Fitting a minibinder to a DUF4760 domain

How does a small helical protein grip a surface that is partly greasy, partly charged and partly exposed backbone? This site, on a DUF4760 domain-containing protein from Algibacter, consists of two loops and their neighboring helices. A binder must cover nonpolar side chains there while offering partners to the polar groups it takes away from water.

Target sequence: MGTYWLITAIILGAIFTYLNNQKKFVDSFYKNLTDEQLYKETIIILNKILALHDKNSDFIYSGLEDYDDLKQTISVYKESLIKYNFETILKLRSDFAPTGLFQELSIQNEWTEAYTELVDKFNIIYNTIEERLKNYS

Starting binder, 65 residues: YDIDPVFDRKSSAFKKFIKKNPSKESKLKFIKNTFIRLIFAILRYPDKEAIILLIRFFFFFKKFL

Predicted starting complex, target first:
Amino acid sequence: MGTYWLITAIILGAIFTYLNNQKKFVDSFYKNLTDEQLYKETIIILNKILALHDKNSDFIYSGLEDYDDLKQTISVYKESLIKYNFETILKLRSDFAPTGLFQELSIQNEWTEAYTELVDKFNIIYNTIEERLKNYS
Amino acid sequence: YDIDPVFDRKSSAFKKFIKKNPSKESKLKFIKNTFIRLIFAILRYPDKEAIILLIRFFFFFKKFL
């Protein structure tokens, strides 16, 4: 086994450890946010999704008519999230589900890499809000 | 996740889609894409909501074939 094999293994091990630590940090960051901040983070995710589209985007499999329909859908979600409406969080969970609205949009409009980051963030937000709601009872 | 909103939104999207794109080829492409998404979800990890959705969509799409 050459010196390059050992060095390569050490580098790959360091990269893996670094990536795991970043995931732990991101999870901890969201778990320390207030409910207000969690809902604001969700609004930020929605704004990023809207920014990935325009009038020329493809909506054929989503059930949306056009870009204006997407804008209206997101606007309604944001208005209810400002009021801490958990039912909207549940609707968004369905939009991030397999075959859901945001998964289909990401594939049709070629932003699947961004989708994986956004769905991971949303899942952490959802789990945090849901866990807190259980503890309030 | 709740399967009812996912099923309702996708079935509604399909009904709108076939009104605008009445060809058999377009209809089968929509159905294929739906099942591909669900099969990949099941293969990545046991997702019982995806399994239930797959069964529900099978019986739903059957009505249009």

None of these binders has been made or assayed, so every structure and binding effect is a computed prediction. Each step mutates the incumbent, the best design so far, and is compared with it. Mutations are always in the binder, and are dropped unless the variant becomes the incumbent.

1. F17→K replaces a ring in the first helix that rests on target I60 and Y61. Predicted affinity is much lower, and the complex cannot be modelled reliably. A charged, flexible lysine is probably a poor cover for this hydrophobic patch.

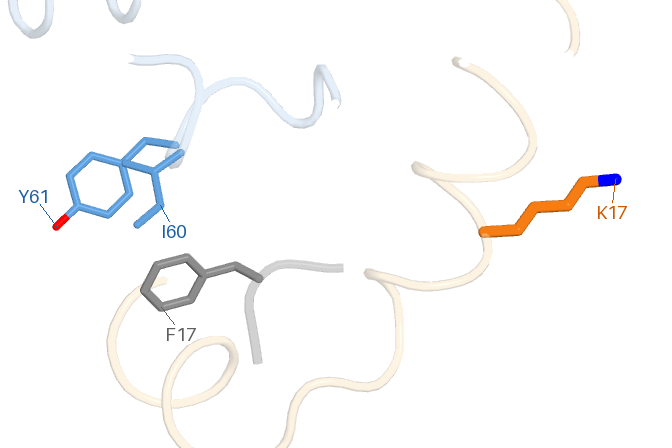
F17→K by target I60 and Y61, overlaid on the incumbent's pose, with the old side chain gray, the new one orange and target residues blue. In every panel, a dashed line is a polar contact in that particular model; the description keeps to bonds found in a majority of the models.

2. A13→P alters a first-helix residue that only grazes target Y61, S62 and G63. The mutation is predicted to be very damaging, and no dependable pose emerges. Proline lacks the amide hydrogen a helix needs, so it may distort this one.

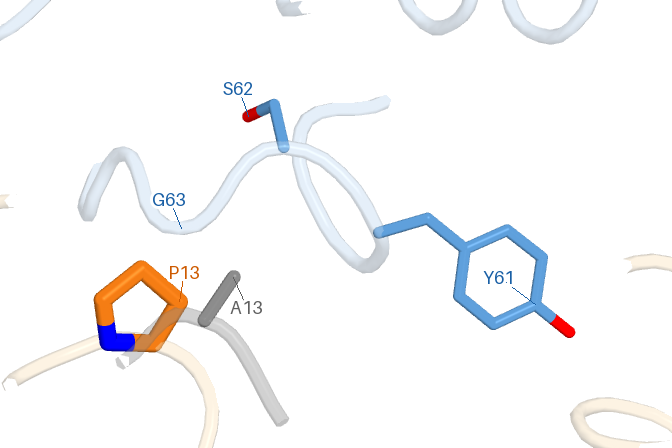
A13→P near target Y61, S62 and G63, overlaid on the incumbent's pose.

3. F30→Y adds a hydroxyl to a second-helix ring lying against target Y61. It is predicted to be tolerated, with affinity about unchanged, so F30 stays. The tyrosine keeps the packing and hydrogen-bonds to the Y61 backbone, perhaps only repaying the cost of leaving water.

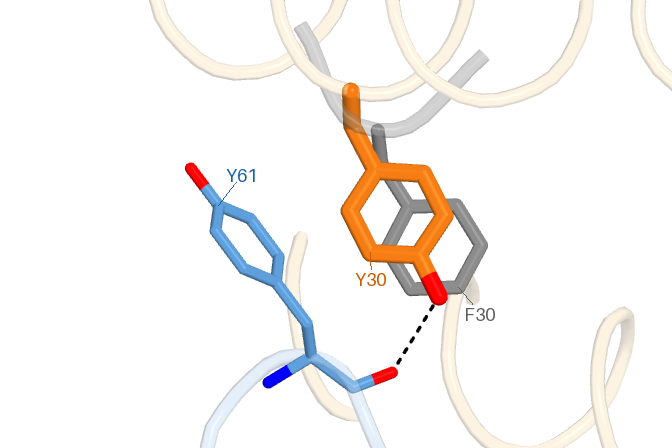
F30→Y beside target Y61.

4. Y1→R changes the N-terminal residue, which lies over target R93, A97 and P98. The variant is a poorer predicted binder, with an uncertain pose. Arginine likely gives up ring packing on proline while bringing positive charge near R93.

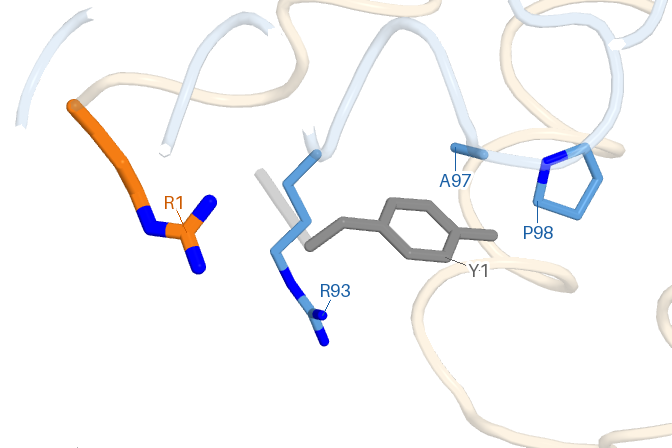
Y1→R by target R93, A97 and P98, overlaid on the incumbent's pose.

5. L28→K and R37→F come together in the second helix. L28 has no consistent target contact, while R37 leans on target T99, E104 and I107 and forms a salt bridge with E104. Predicted affinity is lower, and the binder's placement is unclear. Phenylalanine would deprive E104 of a polar partner, though losing L28 could also unsettle the fold.

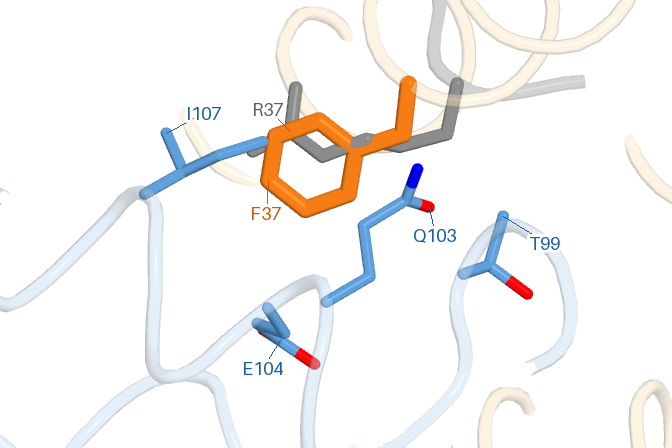
R37→F with target T99, Q103, E104 and I107.

6. R37→Q changes that same partner of target E104, alongside L38→W, where leucine just brushes target P98 and T99. This is a much better predicted binder and becomes the incumbent. Q37 hydrogen-bonds to E104, keeps the packing, and adds packing and a backbone hydrogen bond with target Q103; W38 only skims T99. Binder N33 gains contacts with target Y61 and E104, and binder K10 with the T99 backbone. The shorter glutamine may let the helix settle closer, but neither mutation can be credited alone.

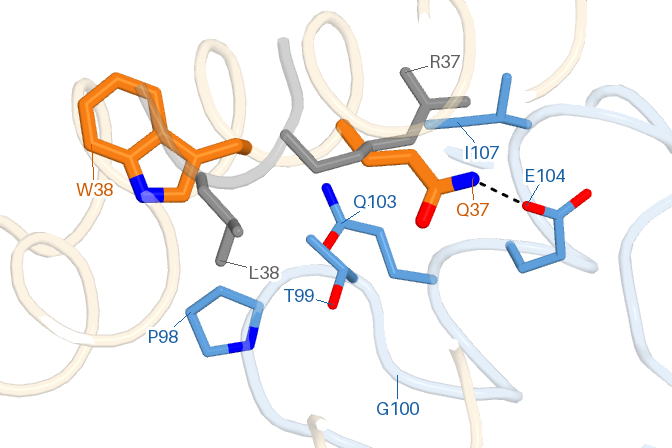
R37→Q and L38→W among target P98, T99, G100, Q103, E104 and I107.

7. V6→I enlarges a first-helix residue sitting on target S94 and A97. The change is predicted to be damaging. I6 also reaches target T99, but binder K10 loses its packing and backbone hydrogen bond there, and binder R9 trades its salt bridge with target D95 for backbone bonds. The added carbon seems to displace useful neighbors.

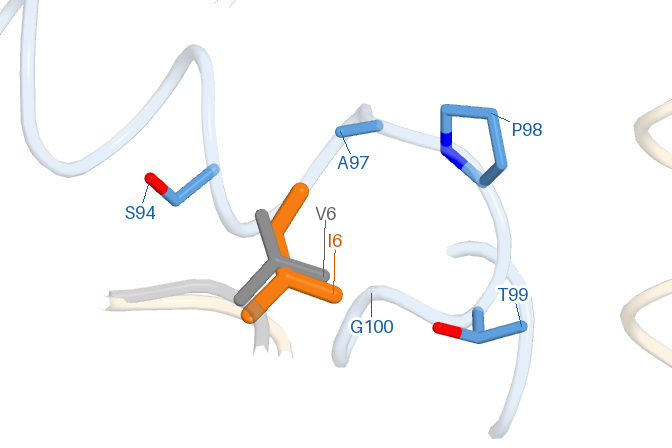
V6→I with target S94, A97, P98, T99 and G100.

8. A13→I is paired with K29→R in the second helix. Both original residues lie at the edge of target Y61, with A13 also near S62 and G63. Predicted affinity is far lower. I13 presses on G63, R29 remains peripheral, and binder K10 and K16 lose hydrogen bonds to the target backbone. Crowding at position 13 is possible, but either mutation could be responsible.

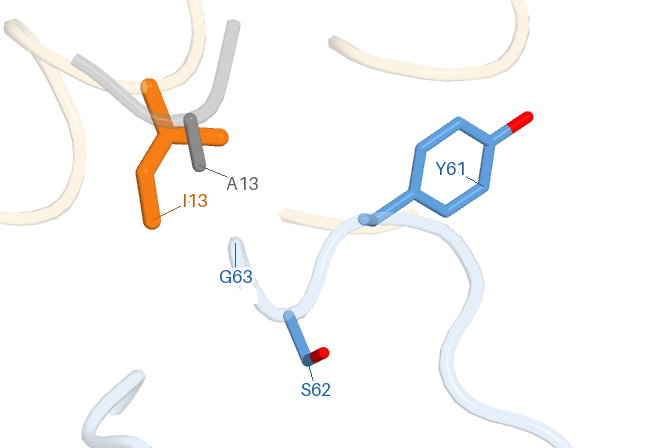
A13→I against target Y61, S62 and G63.

9. V6→S and R9→W both alter the first helix. V6 rests on target S94 and A97; R9 hydrogen-bonds to target Y77, pairs with D95 and lies against L101. Together they are predicted to be highly damaging. S6 hardly reaches its partners, while W9 covers target S62, G100 and L101. Binder K16 loses its bond to target G63, and binder F17 leaves target I60. The bulky indole may shift the helix, or serine may leave a gap.

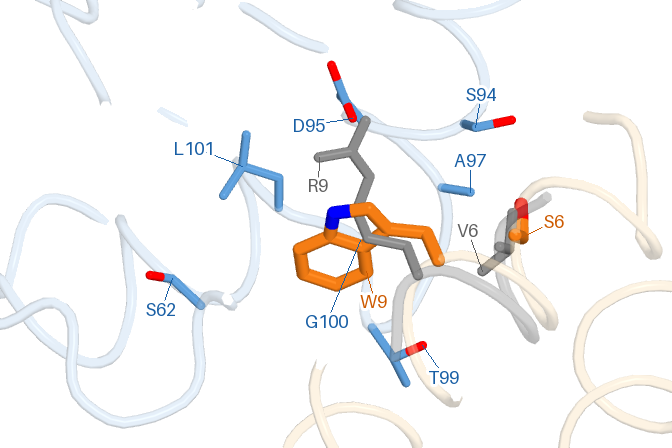
V6→S and R9→W with target S62, S94, D95, A97, T99, G100 and L101.

10. A50→E places an acid in the third helix, where alanine scarcely meets target P98. The result is a poorer predicted binder. E50 packs against P98, and although binder F40 gains contacts, binder T34 and Q37 lose packing on target T99 and Q103, respectively. A carboxylate probably gains little from a proline ring.

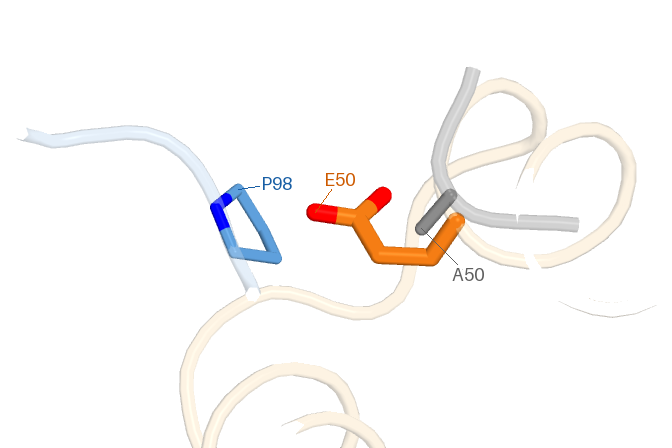
E50, from A50→E, beside target P98.

11. N33→R replaces a second-helix amide that touches target Y61 and hydrogen-bonds to E104 and Q108. Predicted affinity is sharply lower, with no trustworthy pose. Despite its favorable charge, arginine may be too long for this network.

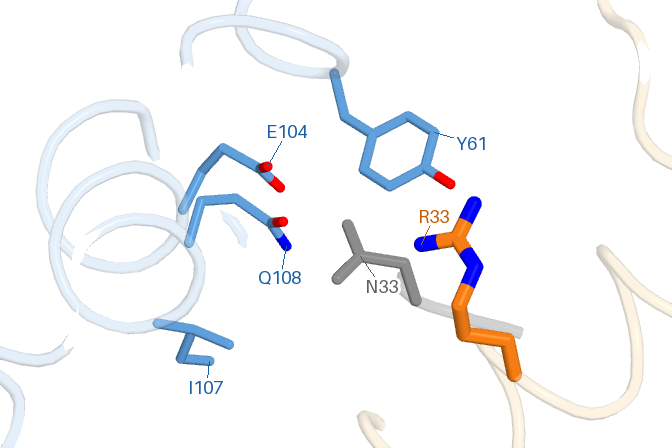
N33→R near target Y61, E104, I107 and Q108, overlaid on the incumbent's pose.

12. K29→I swaps a lysine in faint contact with target Y61 for a branched hydrocarbon. It is predicted to be severely damaging, and the binder finds no clear placement. So slight a contact does not explain the loss.

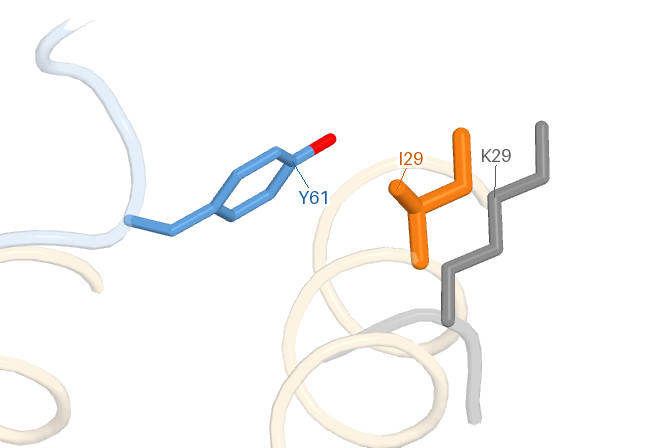
K29→I near target Y61.

13. R9→L and A13→R move an arginine one turn along the helix. R9 engages target Y77, D95 and L101, while A13 skirts target Y61 to G63. This is a far poorer predicted binder, without a reliable pose. Leucine offers no side-chain hydrogen bonds and arginine may crowd the loop; their effects cannot be separated.

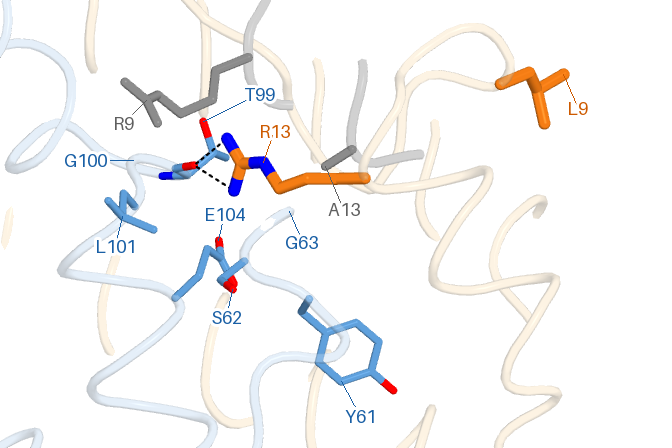
R9→L and A13→R with target Y61, S62, G63, T99, G100, L101 and E104.

14. K29→R, now alone, preserves the charge at the fringe of target Y61. Predicted affinity is much lower. R29 remains marginal, but amid other rearrangements binder K20 loses its salt bridge to target E65, and binder N33 its bond to target Q108. Charge alone is apparently not enough. This mutation could also account for step 8, leaving the effect of A13→I unknown.

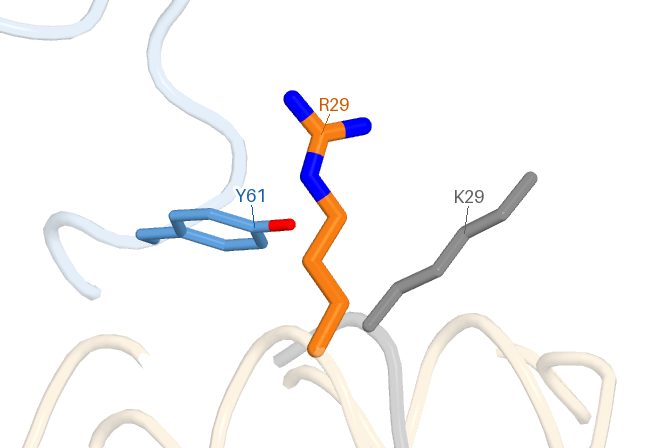
K29→R near target Y61.

15. R9→Y replaces the arginine that contacts target Y77, D95 and L101. The mutation is predicted to be advantageous, and the variant becomes the incumbent. Y9 packs on target S62, G100 and L101 and hydrogen-bonds to the S62 backbone. Tryptophan covered the same residues without that bond, suggesting that a ring of this size with a polar tip suits the spot.

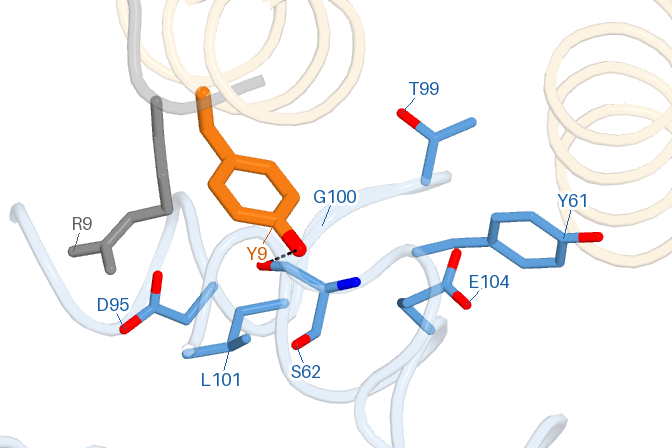
R9→Y among target Y61, S62, D95, T99, G100, L101 and E104.

16. A13→S accompanies K16→R in the first helix. A13 lightly touches target Y61 to G63, and K16 lies on G63 and hydrogen-bonds to its backbone. The pair is predicted to be very damaging, leaving the pose unresolved. Serine may weaken the helix, or arginine may fit G63 less well.

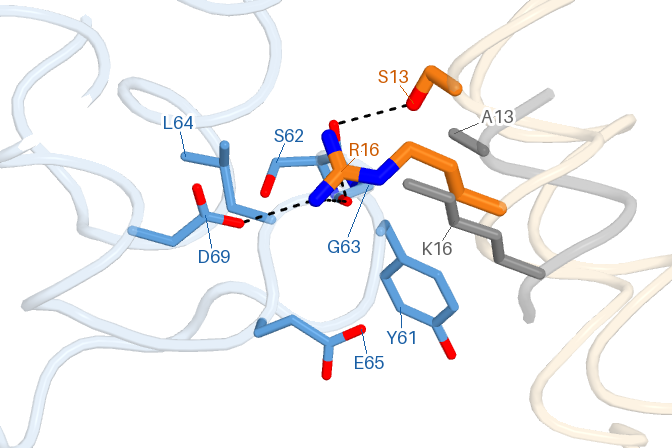
A13→S and K16→R with target Y61, S62, G63, L64, E65 and D69.

17. Y9→F removes the hydroxyl from the residue bonded to the backbone of target S62, while F57→L shrinks a third-helix ring resting on target T99. Predicted affinity is far lower, and no convincing complex forms. The loss fits a role for that hydroxyl, but reduced packing at position 57 could equally explain it.

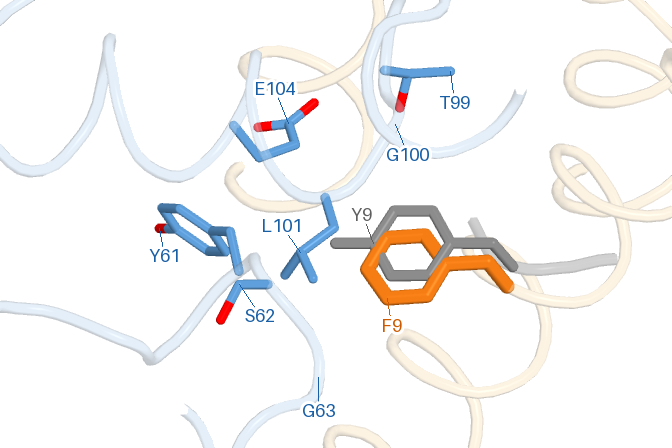
Y9→F with target Y61, S62, G63, T99, G100, L101 and E104.

18. K29→V puts a short nonpolar side chain where lysine grazes target Y61. The variant is a poorer predicted binder, even though V29 now packs on Y61. Valine and isoleucine both favor helices less than lysine does, but that cannot explain arginine, so the preference remains unclear.

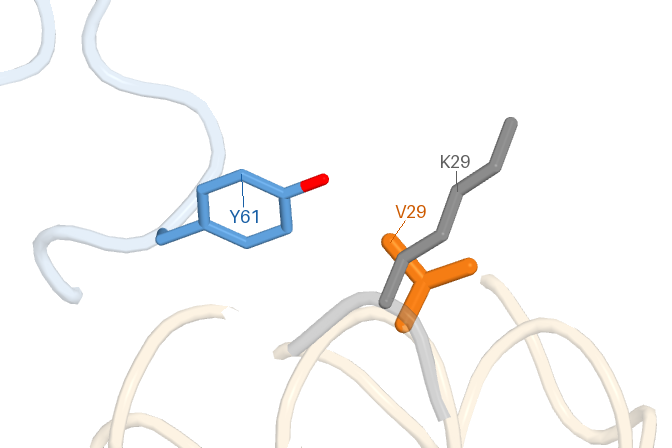
K29→V beside target Y61.

19. F40→L trims a second-helix ring that only brushes target Q103. Predicted affinity is higher, and this design becomes the incumbent. L40 makes faint contact with target Q103 and I107, too little to explain the gain; leucine may simply suit the helix better.

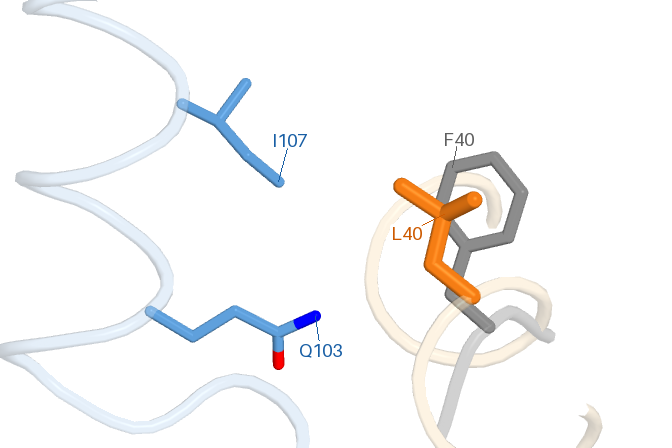
F40→L near target Q103 and I107.

The best design overall carries R9→Y, R37→Q, L38→W and F40→L. It is a much better predicted binder than the start, with a confidently modelled interface.

Final binder: YDIDPVFDYKSSAFKKFIKKNPSKESKLKFIKNTFIQWILAILRYPDKEAIILLIRFFFFFKKFL

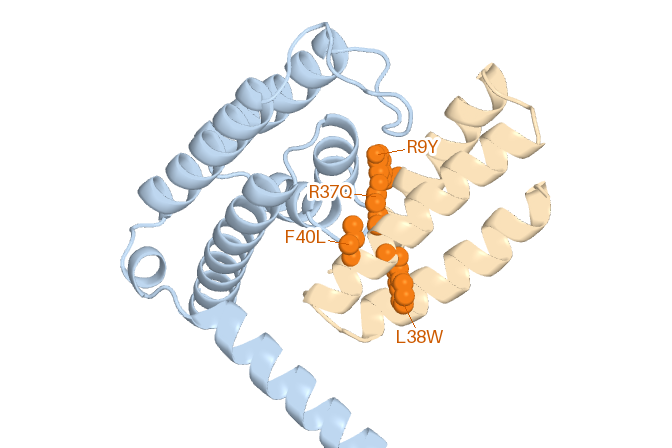
The final complex, with the target pale blue, the binder pale orange and side chains that differ from the start as orange spheres.

For this target, the predictions favor aromatic cover on both loops: binder F17 on target I60 and Y61, phenylalanine or tyrosine at binder position 30 on Y61, and binder Y1 over target P98. Between the loops, they favor tyrosine at binder position 9, combining packing with a bond to the target backbone. Around target E104, they favor compact amides: binder N33, and Q37 as introduced with W38. Leucine is preferred to phenylalanine at binder position 40.

Binder K10 and K16 bond to the target backbone, and binder K10, K20 and R44 pair with target E104, E65 and D120, respectively, though none is tested alone. The predictions also favor keeping binder V6, A13 and K29, even though the last two hardly touch the target. They disfavor charges on the nonpolar patches, proline in the first helix, and extra bulk at binder positions 6 and 33, however appealing a new contact may look.